# Editing a two-helix minibinder against 5-formyltetrahydrofolate cyclo-ligase

The binder covered a surface of strands and loops on 5-formyltetrahydrofolate cyclo-ligase from Caloramator, where hydrophobic and charged side chains lie close together. All structures and binding effects described here were predicted by computation, not measured.

Target sequence: MKKELRRELIKKRLEMSKYEVETKSNKIMDKLIEMLKYKKIKNIMLYYPIKNEVSTLKLALFCFDMEIGVIFPKSIKETYTILPCKIKSFDDLEEGEYGIPEPKIFEIVNKNDIDIVIVPGVAFSRSGYRLGYGAGYYDRFLSDYRGIKIGVCYSFQICDSVFNEEYDAKMDAIVTENEVFEFTEI

Starting binder sequence: NKNEEAIAIIDEVLKLLKEASPEYAQEFKDVQKSGLSGKDKEKKRKDYERHQKRIRRYQEKLNKKRKELQ

Structure prediction before any mutation:
Amino acid sequence: MKKELRRELIKKRLEMSKYEVETKSNKIMDKLIEMLKYKKIKNIMLYYPIKNEVSTLKLALFCFDMEIGVIFPKSIKETYTILPCKIKSFDDLEEGEYGIPEPKIFEIVNKNDIDIVIVPGVAFSRSGYRLGYGAGYYDRFLSDYRGIKIGVCYSFQICDSVFNEEYDAKMDAIVTENEVFEFTEI
Amino acid sequence: NKNEEAIAIIDEVLKLLKEASPEYAQEFKDVQKSGLSGKDKEKKRKDYERHQKRIRRYQEKLNKKRKELQ
Repeated sequence: MKKELRRELIKKRLEMSKYEVETKSNKIMDKLIEMLKYKKIKNIMLYYPIKNEVSTLKLALFCFDMEIGVIFPKSIKETYTILPCKIKSFDDLEEGEYGIPEPKIFEIVNKNDIDIVIVPGVAFSRSGYRLGYGAGYYDRFLSDYRGIKIGVCYSFQICDSVFNEEYDAKMDAIVTENEVFEFTEI
Repeated sequence: NKNEEAIAIIDEVLKLLKEASPEYAQEFKDVQKSGLSGKDKEKKRKDYERHQKRIRRYQEKLNKKRKELQ
């Protein structure tokens, strides 16, 4: 059951120490930076990490330094939608829904001008499918997104099955601290 | 063009917000007719007011941005 799998994996994630989160997140971000540094990327969408999620902040800083456009989600709870908003620095964030830093400015970009979306999840399957938190924000956002989708998670969040529906979005790659799964040539 | 595509995203969200508002109004109406305690009804009323206020705030901001893009 998706609900039971979510509860188990979220519990395991919350049990990680701050040191484990930082160390493993840095390994994941280093792999992403290596994958992306030779590509002509104009815009990338990240997320602000909470509750021991893989920290994307190292990648965000790299992108600011490289003058790559950095997009963060602004969540609208009433519709379960994401507005992709460009930011120039972390000073453009404010506390939003669920206590998550979100863009305070409405510099909305076209989702298909985003070259890569870094996608969080509770679990990912070895076949490239994602188990989210259940509210459908990324499922809705990704349903008509045509760019590259890269899932990020810790190795323990890789599962044989995430009980996905046939029409769920498939990641183009998944990156853990231990390995990279490529499903589409990036 | 890029402005037209951004406007399309805004219009889709505005449509969803318009559909969400009456759903919250119906939920509030159902709560008022329920057997819940007065304290529980007050909590639900505050939740309803918060959601409606956020919907209106998003509508205002999105319409403003839409005009800026035209």

Each design was made from, and compared with, the current lead, meaning the best design so far. Residues cited with numbers up to 70 are the binder's, and higher numbers are the target's.

## The binder's two helices

The starting binder had no reliable placement on the target, so its contacts could not be assigned. The first design, Lys2Arg + Ile9Lys in helix 1, was expected to be a weaker binder. It too lacked a dependable pose, leaving the result unexplained.

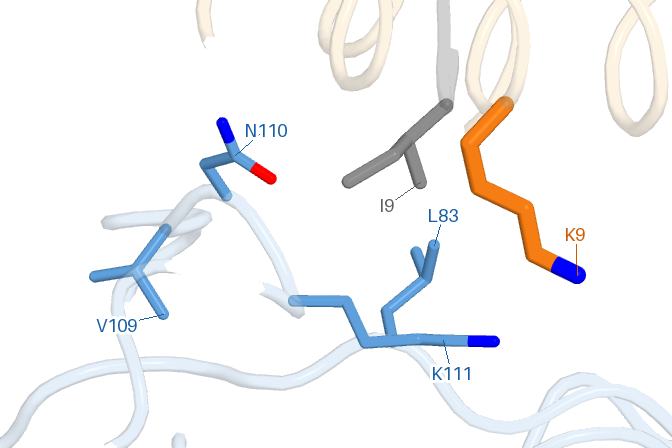
Ile9Lys is shown with the old side chain gray, the new one orange, and target Leu83, Val109, Asn110 and Lys111 blue. Only one of the repeated predictions is pictured each time, with dashes for its possible hydrogen bonds; the description keeps to bonds found in a majority of the models.

Tyr24Asn + Tyr58Ile removed an aromatic ring from each helix. Weaker binding was predicted, and the placement remained uncertain.

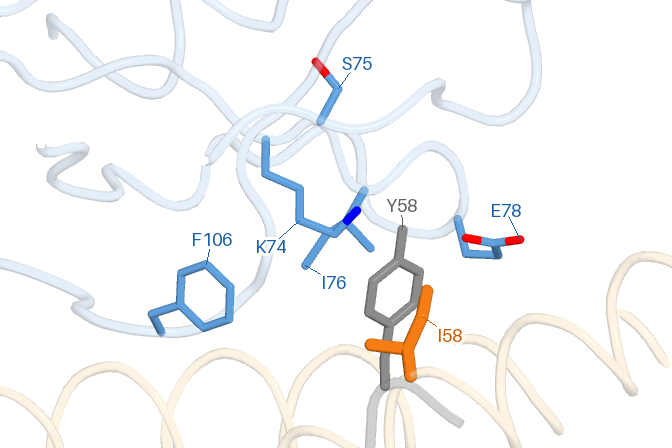
Tyr58Ile is shown with target Lys74, Ile76, Glu78 and Phe106.

Leu17Phe enlarged a hydrophobic side chain in helix 1. This design was expected to bind more weakly, with no trustworthy contacts to show why.

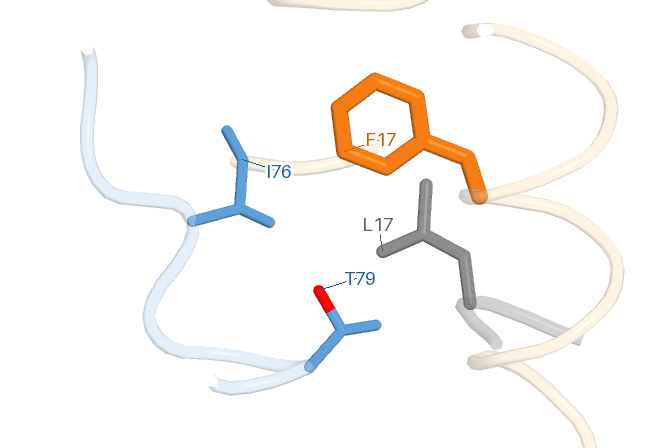
Leu17Phe is shown with target Ile76 and Thr79.

Arg54Gln + Tyr58Phe took a charge and a hydroxyl from helix 2. The prediction was a weaker binder, still without a settled pose.

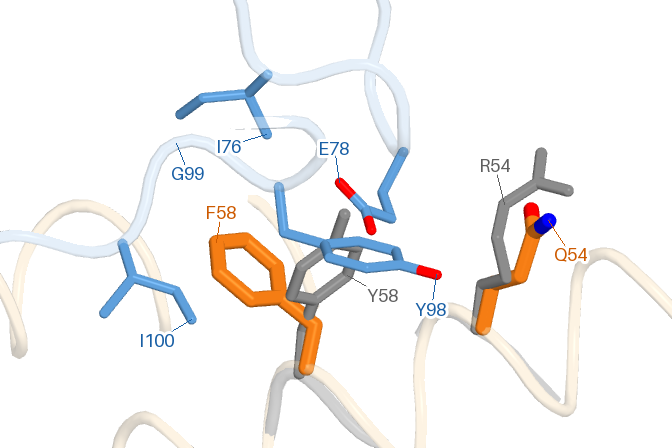
Arg54Gln + Tyr58Phe is shown with target Ile76, Glu78 and Tyr98, the old binder superposed on the new pose.

Arg54Lys kept the positive charge but exchanged guanidinium for an amine. Expected binding weakened. Although the pose was unresolved, this suggested that charge alone did not replace arginine.

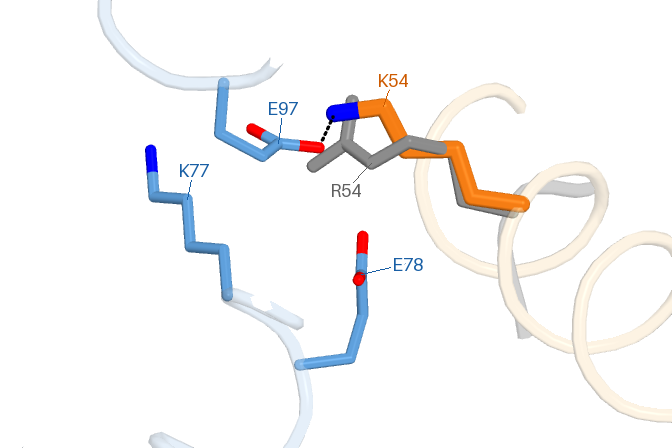
Arg54Lys is shown with target Lys77, Glu78 and Glu97.

## The target segment from Ile76 to Leu83

Val13Leu + Leu16Lys changed two helix 1 residues with no assignable contacts. The design was expected to be a far stronger binder and became the current lead. In a now well-defined pose, Leu13 rested against Ile76, Thr79 and Leu83, and Lys16 against Thr79. Leucine's longer reach may have suited this largely hydrophobic patch, although neither edit was tested alone.

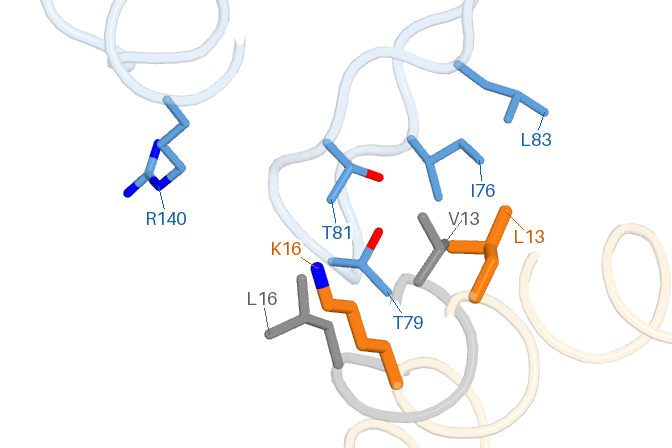
Val13Leu + Leu16Lys is shown with target Ile76, Thr79, Thr81 and Leu83.

Leu13Ala + Arg54Lys altered that leucine and an arginine that formed salt bridges with Glu78 and Glu97. Far weaker binding was predicted, and the pose became uncertain. Alanine probably could not reach the patch, and lysine may have bridged the two carboxylates less well.

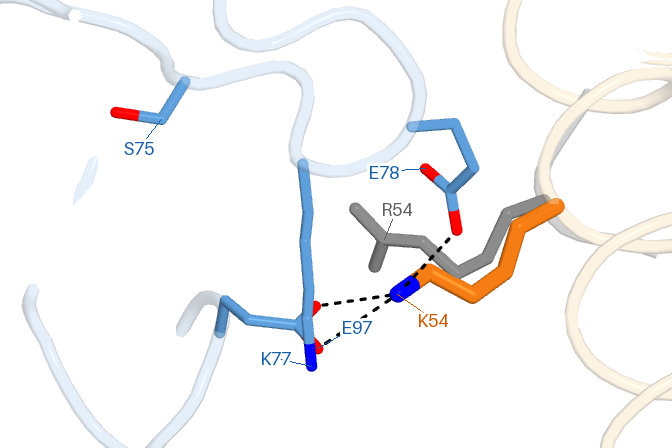
Arg54Lys is shown with target Ser75, Lys77, Glu78 and Glu97.

Lys16Arg + Lys65Leu replaced the lysine on Thr79 and a helix 2 lysine that lay against Phe106 and paired with Glu107. This was expected to be a much weaker binder. No reliable pose remained, so loss of the salt bridge was only one possible cause.

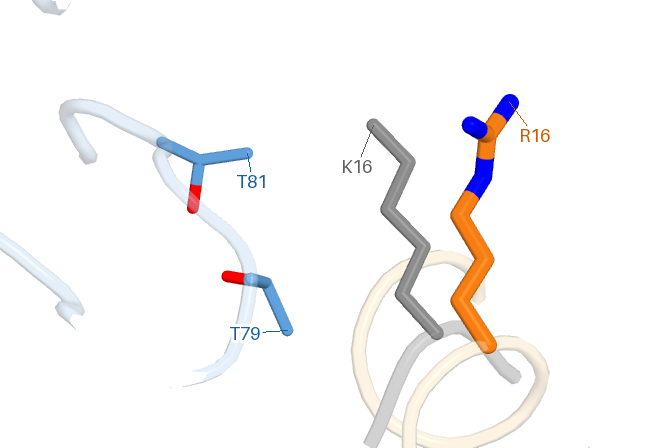
Lys16Arg is shown with target Thr79 and Thr81, the variant superposed on the earlier pose.

Glu23Arg reversed the charge of a helix 1 residue with no consistent target contact. Predicted to bind more strongly, it became the current lead. Arg23 only grazed Glu78, so the gain may have come from replacing repulsion with attraction near that acidic loop residue.

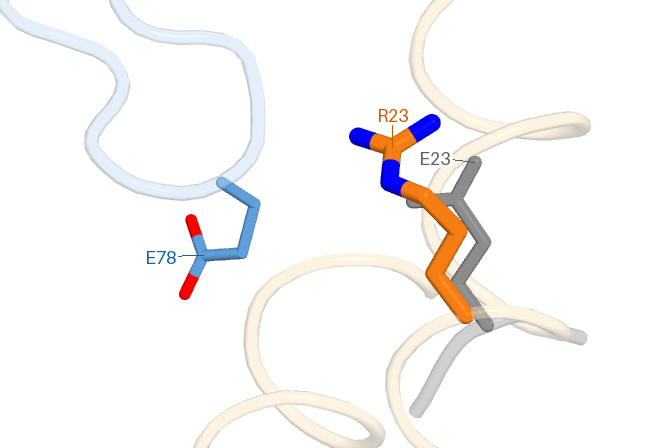
Glu23Arg is shown with target Glu78.

His51Phe + Arg54Gln changed the bridging arginine and a helix 2 histidine that touched Lys77 and hydrogen-bonded to Glu78. A far weaker binder was expected. Both new residues still met Glu78, but the hydrogen bond and salt bridges vanished, as did Tyr24's contact there. The carboxylate apparently needed polar partners as well as cover.

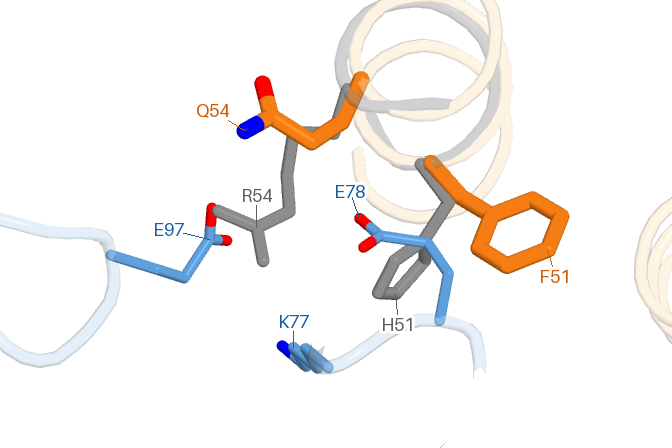
His51Phe + Arg54Gln is shown with target Lys77, Glu78 and Glu97.

## The surface around target Lys74, Phe106 and Ile108

Ile9Arg put a charge where isoleucine had leaned on Ile108 and Asn110. Predicted binding became much weaker. The binder shifted, with Arg9 reaching Lys111, Asn112 and Asp144, while Ile10 left Ile108 and Leu13 left Leu83. New hydrogen bonds and a salt bridge seemingly did not repay the lost hydrophobic packing.

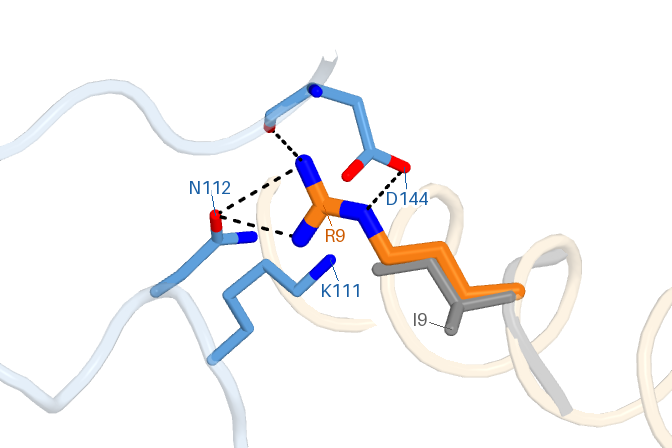
Ile9Arg is shown with target Lys111, Asn112 and Asp144, the old binder superposed on the new pose.

Lys43Arg + Leu62Phe edited helix 2, where Lys43 made no lasting target contact and Leu62 touched Phe106. Expected binding was essentially unchanged, and the current lead was kept. Arg43 stayed unengaged, Phe62 spanned Ile76, Leu83 and Phe106, and Lys65 hydrogen-bonded to the Phe106 backbone. The added contacts brought no evident benefit.

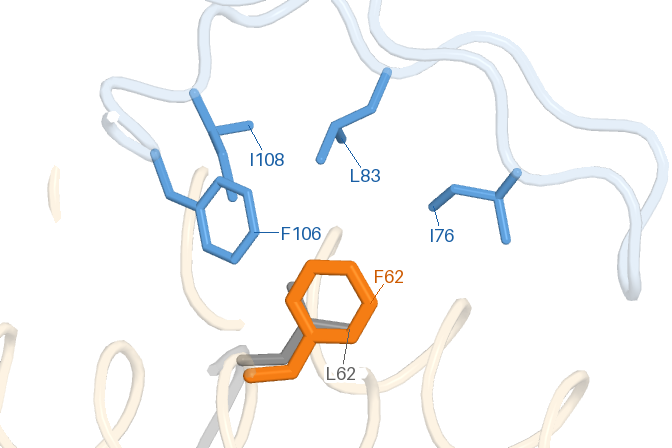
Leu62Phe is shown with target Ile76, Leu83, Phe106 and Ile108.

Lys61Glu + Leu62Phe combined the same ring with reversal of a lysine that paired with Glu94 and touched Phe106. This design was expected to be a stronger binder and became the current lead. Glu61 formed a salt bridge with Lys74, and Phe62 lay against Lys74, Ile76 and Leu83. Lys65 traded Glu107 for Ile108 and the Phe106 backbone, while Leu13 left Leu83. Since the previous Phe62 design had gained nothing, Glu61 probably mattered, perhaps together with the ring.

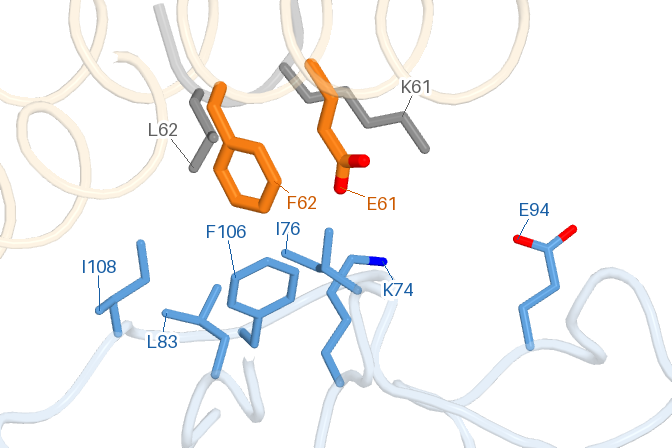
Lys61Glu + Leu62Phe is shown with target Lys74, Ile76, Leu83, Glu94 and Phe106.

## Both helices across target Ile76, Glu78 and Ile108

Leu13Tyr + Lys65Leu replaced the leucine on Ile76 and Thr79 and the lysine on Phe106 and Ile108. Weaker binding was expected. Tyr13 reached Leu83 and hydrogen-bonded to the Ile82 backbone, but Leu65 kept only Ile108, and the Lys2–Asp113 and Glu61–Lys74 salt bridges disappeared. Those polar losses may have outweighed the gains.

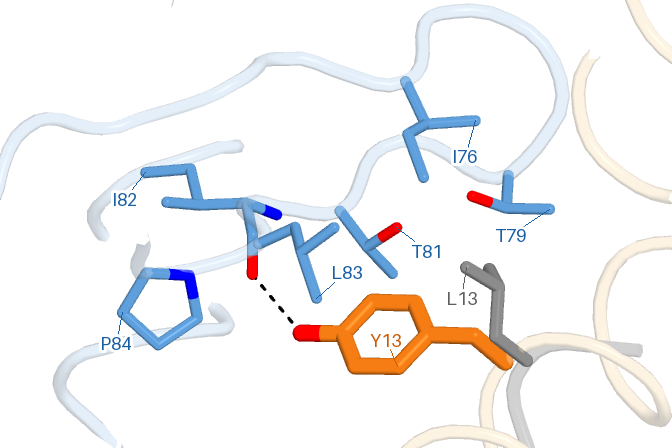
Leu13Tyr is shown with target Ile76, Thr79, Ile82 and Leu83.

Ile9Leu + Arg23Lys changed the isoleucine on Ile108 and the arginine that now hydrogen-bonded to the Glu78 backbone. The result was predicted to be a far weaker binder. Leu9 touched Ile108 and Asn110, but Lys23 found no stable partner, Leu13 moved from Ile76 and Thr79 to Leu83, and Glu61 lost Lys74. Even chemically similar replacements apparently disturbed the fit.

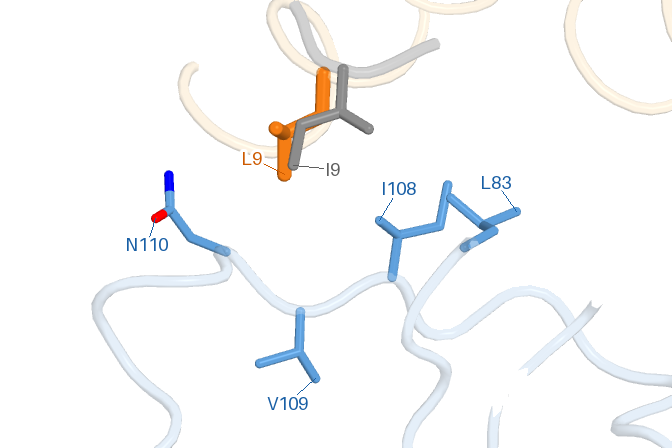
Ile9Leu is shown with target Leu83, Ile108 and Asn110.

Ala6Ser + Tyr24Glu altered a helix 1 alanine that brushed Ile108 and the tyrosine lying against Glu78. Much weaker binding was predicted. Ser6 still brushed Ile108, Glu24 scarcely met Glu78, and His51 lost its Lys77 contact and its hydrogen bond to Glu78. Repulsion between the glutamates was a plausible cause, consistent with the Glu23Arg result.

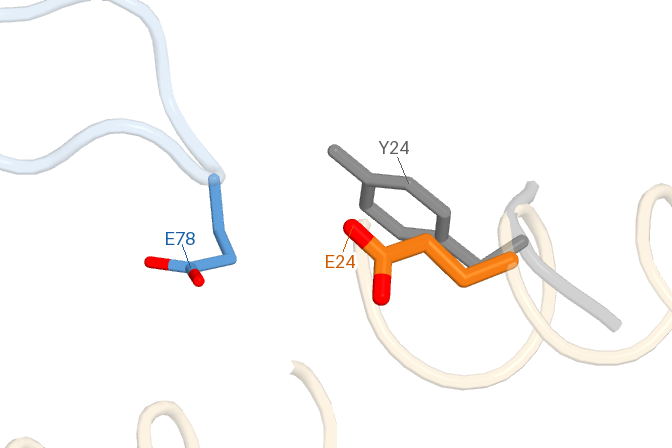
Tyr24Glu is shown with target Glu78.

Leu13Val + Phe62Leu restored two starting residues at positions that both touched Ile76. This design was expected to be a weaker binder. Val13 only skimmed Ile76, Leu62 met Ile105 instead of its earlier partners, and Lys65 lost Ile108. The smaller side chains probably left the hydrophobic patch underfilled.

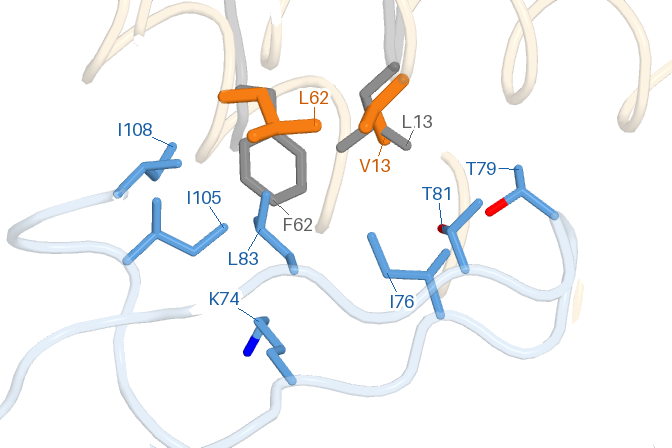
Leu13Val + Phe62Leu is shown with target Ile76, Leu83, Ile105 and Ile108.

Ile9Phe + Phe62Tyr enlarged the residue on Ile108 and the ring on Lys74, Ile76 and Leu83. The prediction was a far weaker binder. Both new rings touched Leu83 and Ile108, but Ile10 lost Ile108, Leu13 lost Thr79, and the Glu61–Lys74 bridge broke. The extra bulk may have displaced neighbouring contacts.

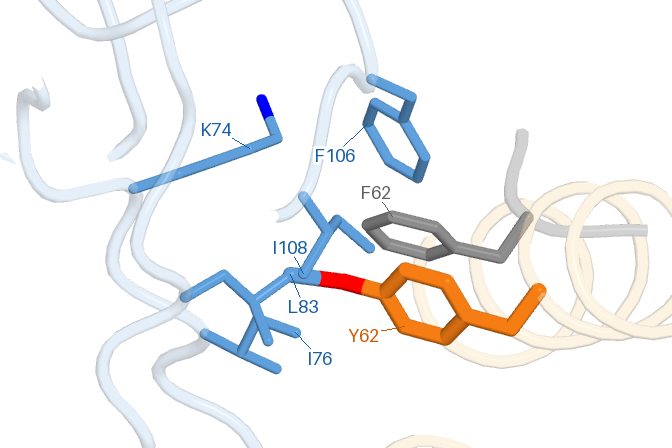
Phe62Tyr is shown with target Lys74, Ile76, Leu83, Phe106 and Ile108.

## The whole interface

The best design carried Val13Leu + Leu16Lys + Glu23Arg + Lys61Glu + Leu62Phe. It had a confidently modelled interface and was expected to be a far stronger binder than the start.

Final binder sequence: NKNEEAIAIIDELLKKLKEASPRYAQEFKDVQKSGLSGKDKEKKRKDYERHQKRIRRYQEEFNKKRKELQ

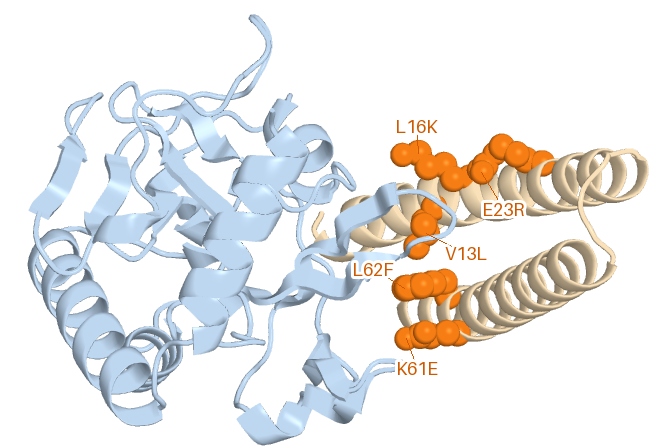
The final complex is shown with the target pale blue, the binder pale orange, and side chains that differ from the start as orange spheres.

The predictions favored closely sized hydrophobic side chains on the binder: leucine at 13 against target Ile76 and Thr79, phenylalanine at 62 against Ile76 and Leu83, and isoleucine at 9 against Ile108. Around acidic Glu78 and Glu97, they favored arginines at 23 and 54, a hydrogen-bonding histidine at 51 and tyrosine at 24. Glutamate at 61 paired with Lys74, lysine at 65 reached the Phe106 backbone, and lysine at 16 lay on Thr79.

The predictions disfavored positive charge at 9, acidic residues facing Glu78, lysine in place of either arginine, leucine at 65, and smaller or bulkier side chains at the hydrophobic positions. Most of these preferences came from paired edits, so the share of each position remained uncertain.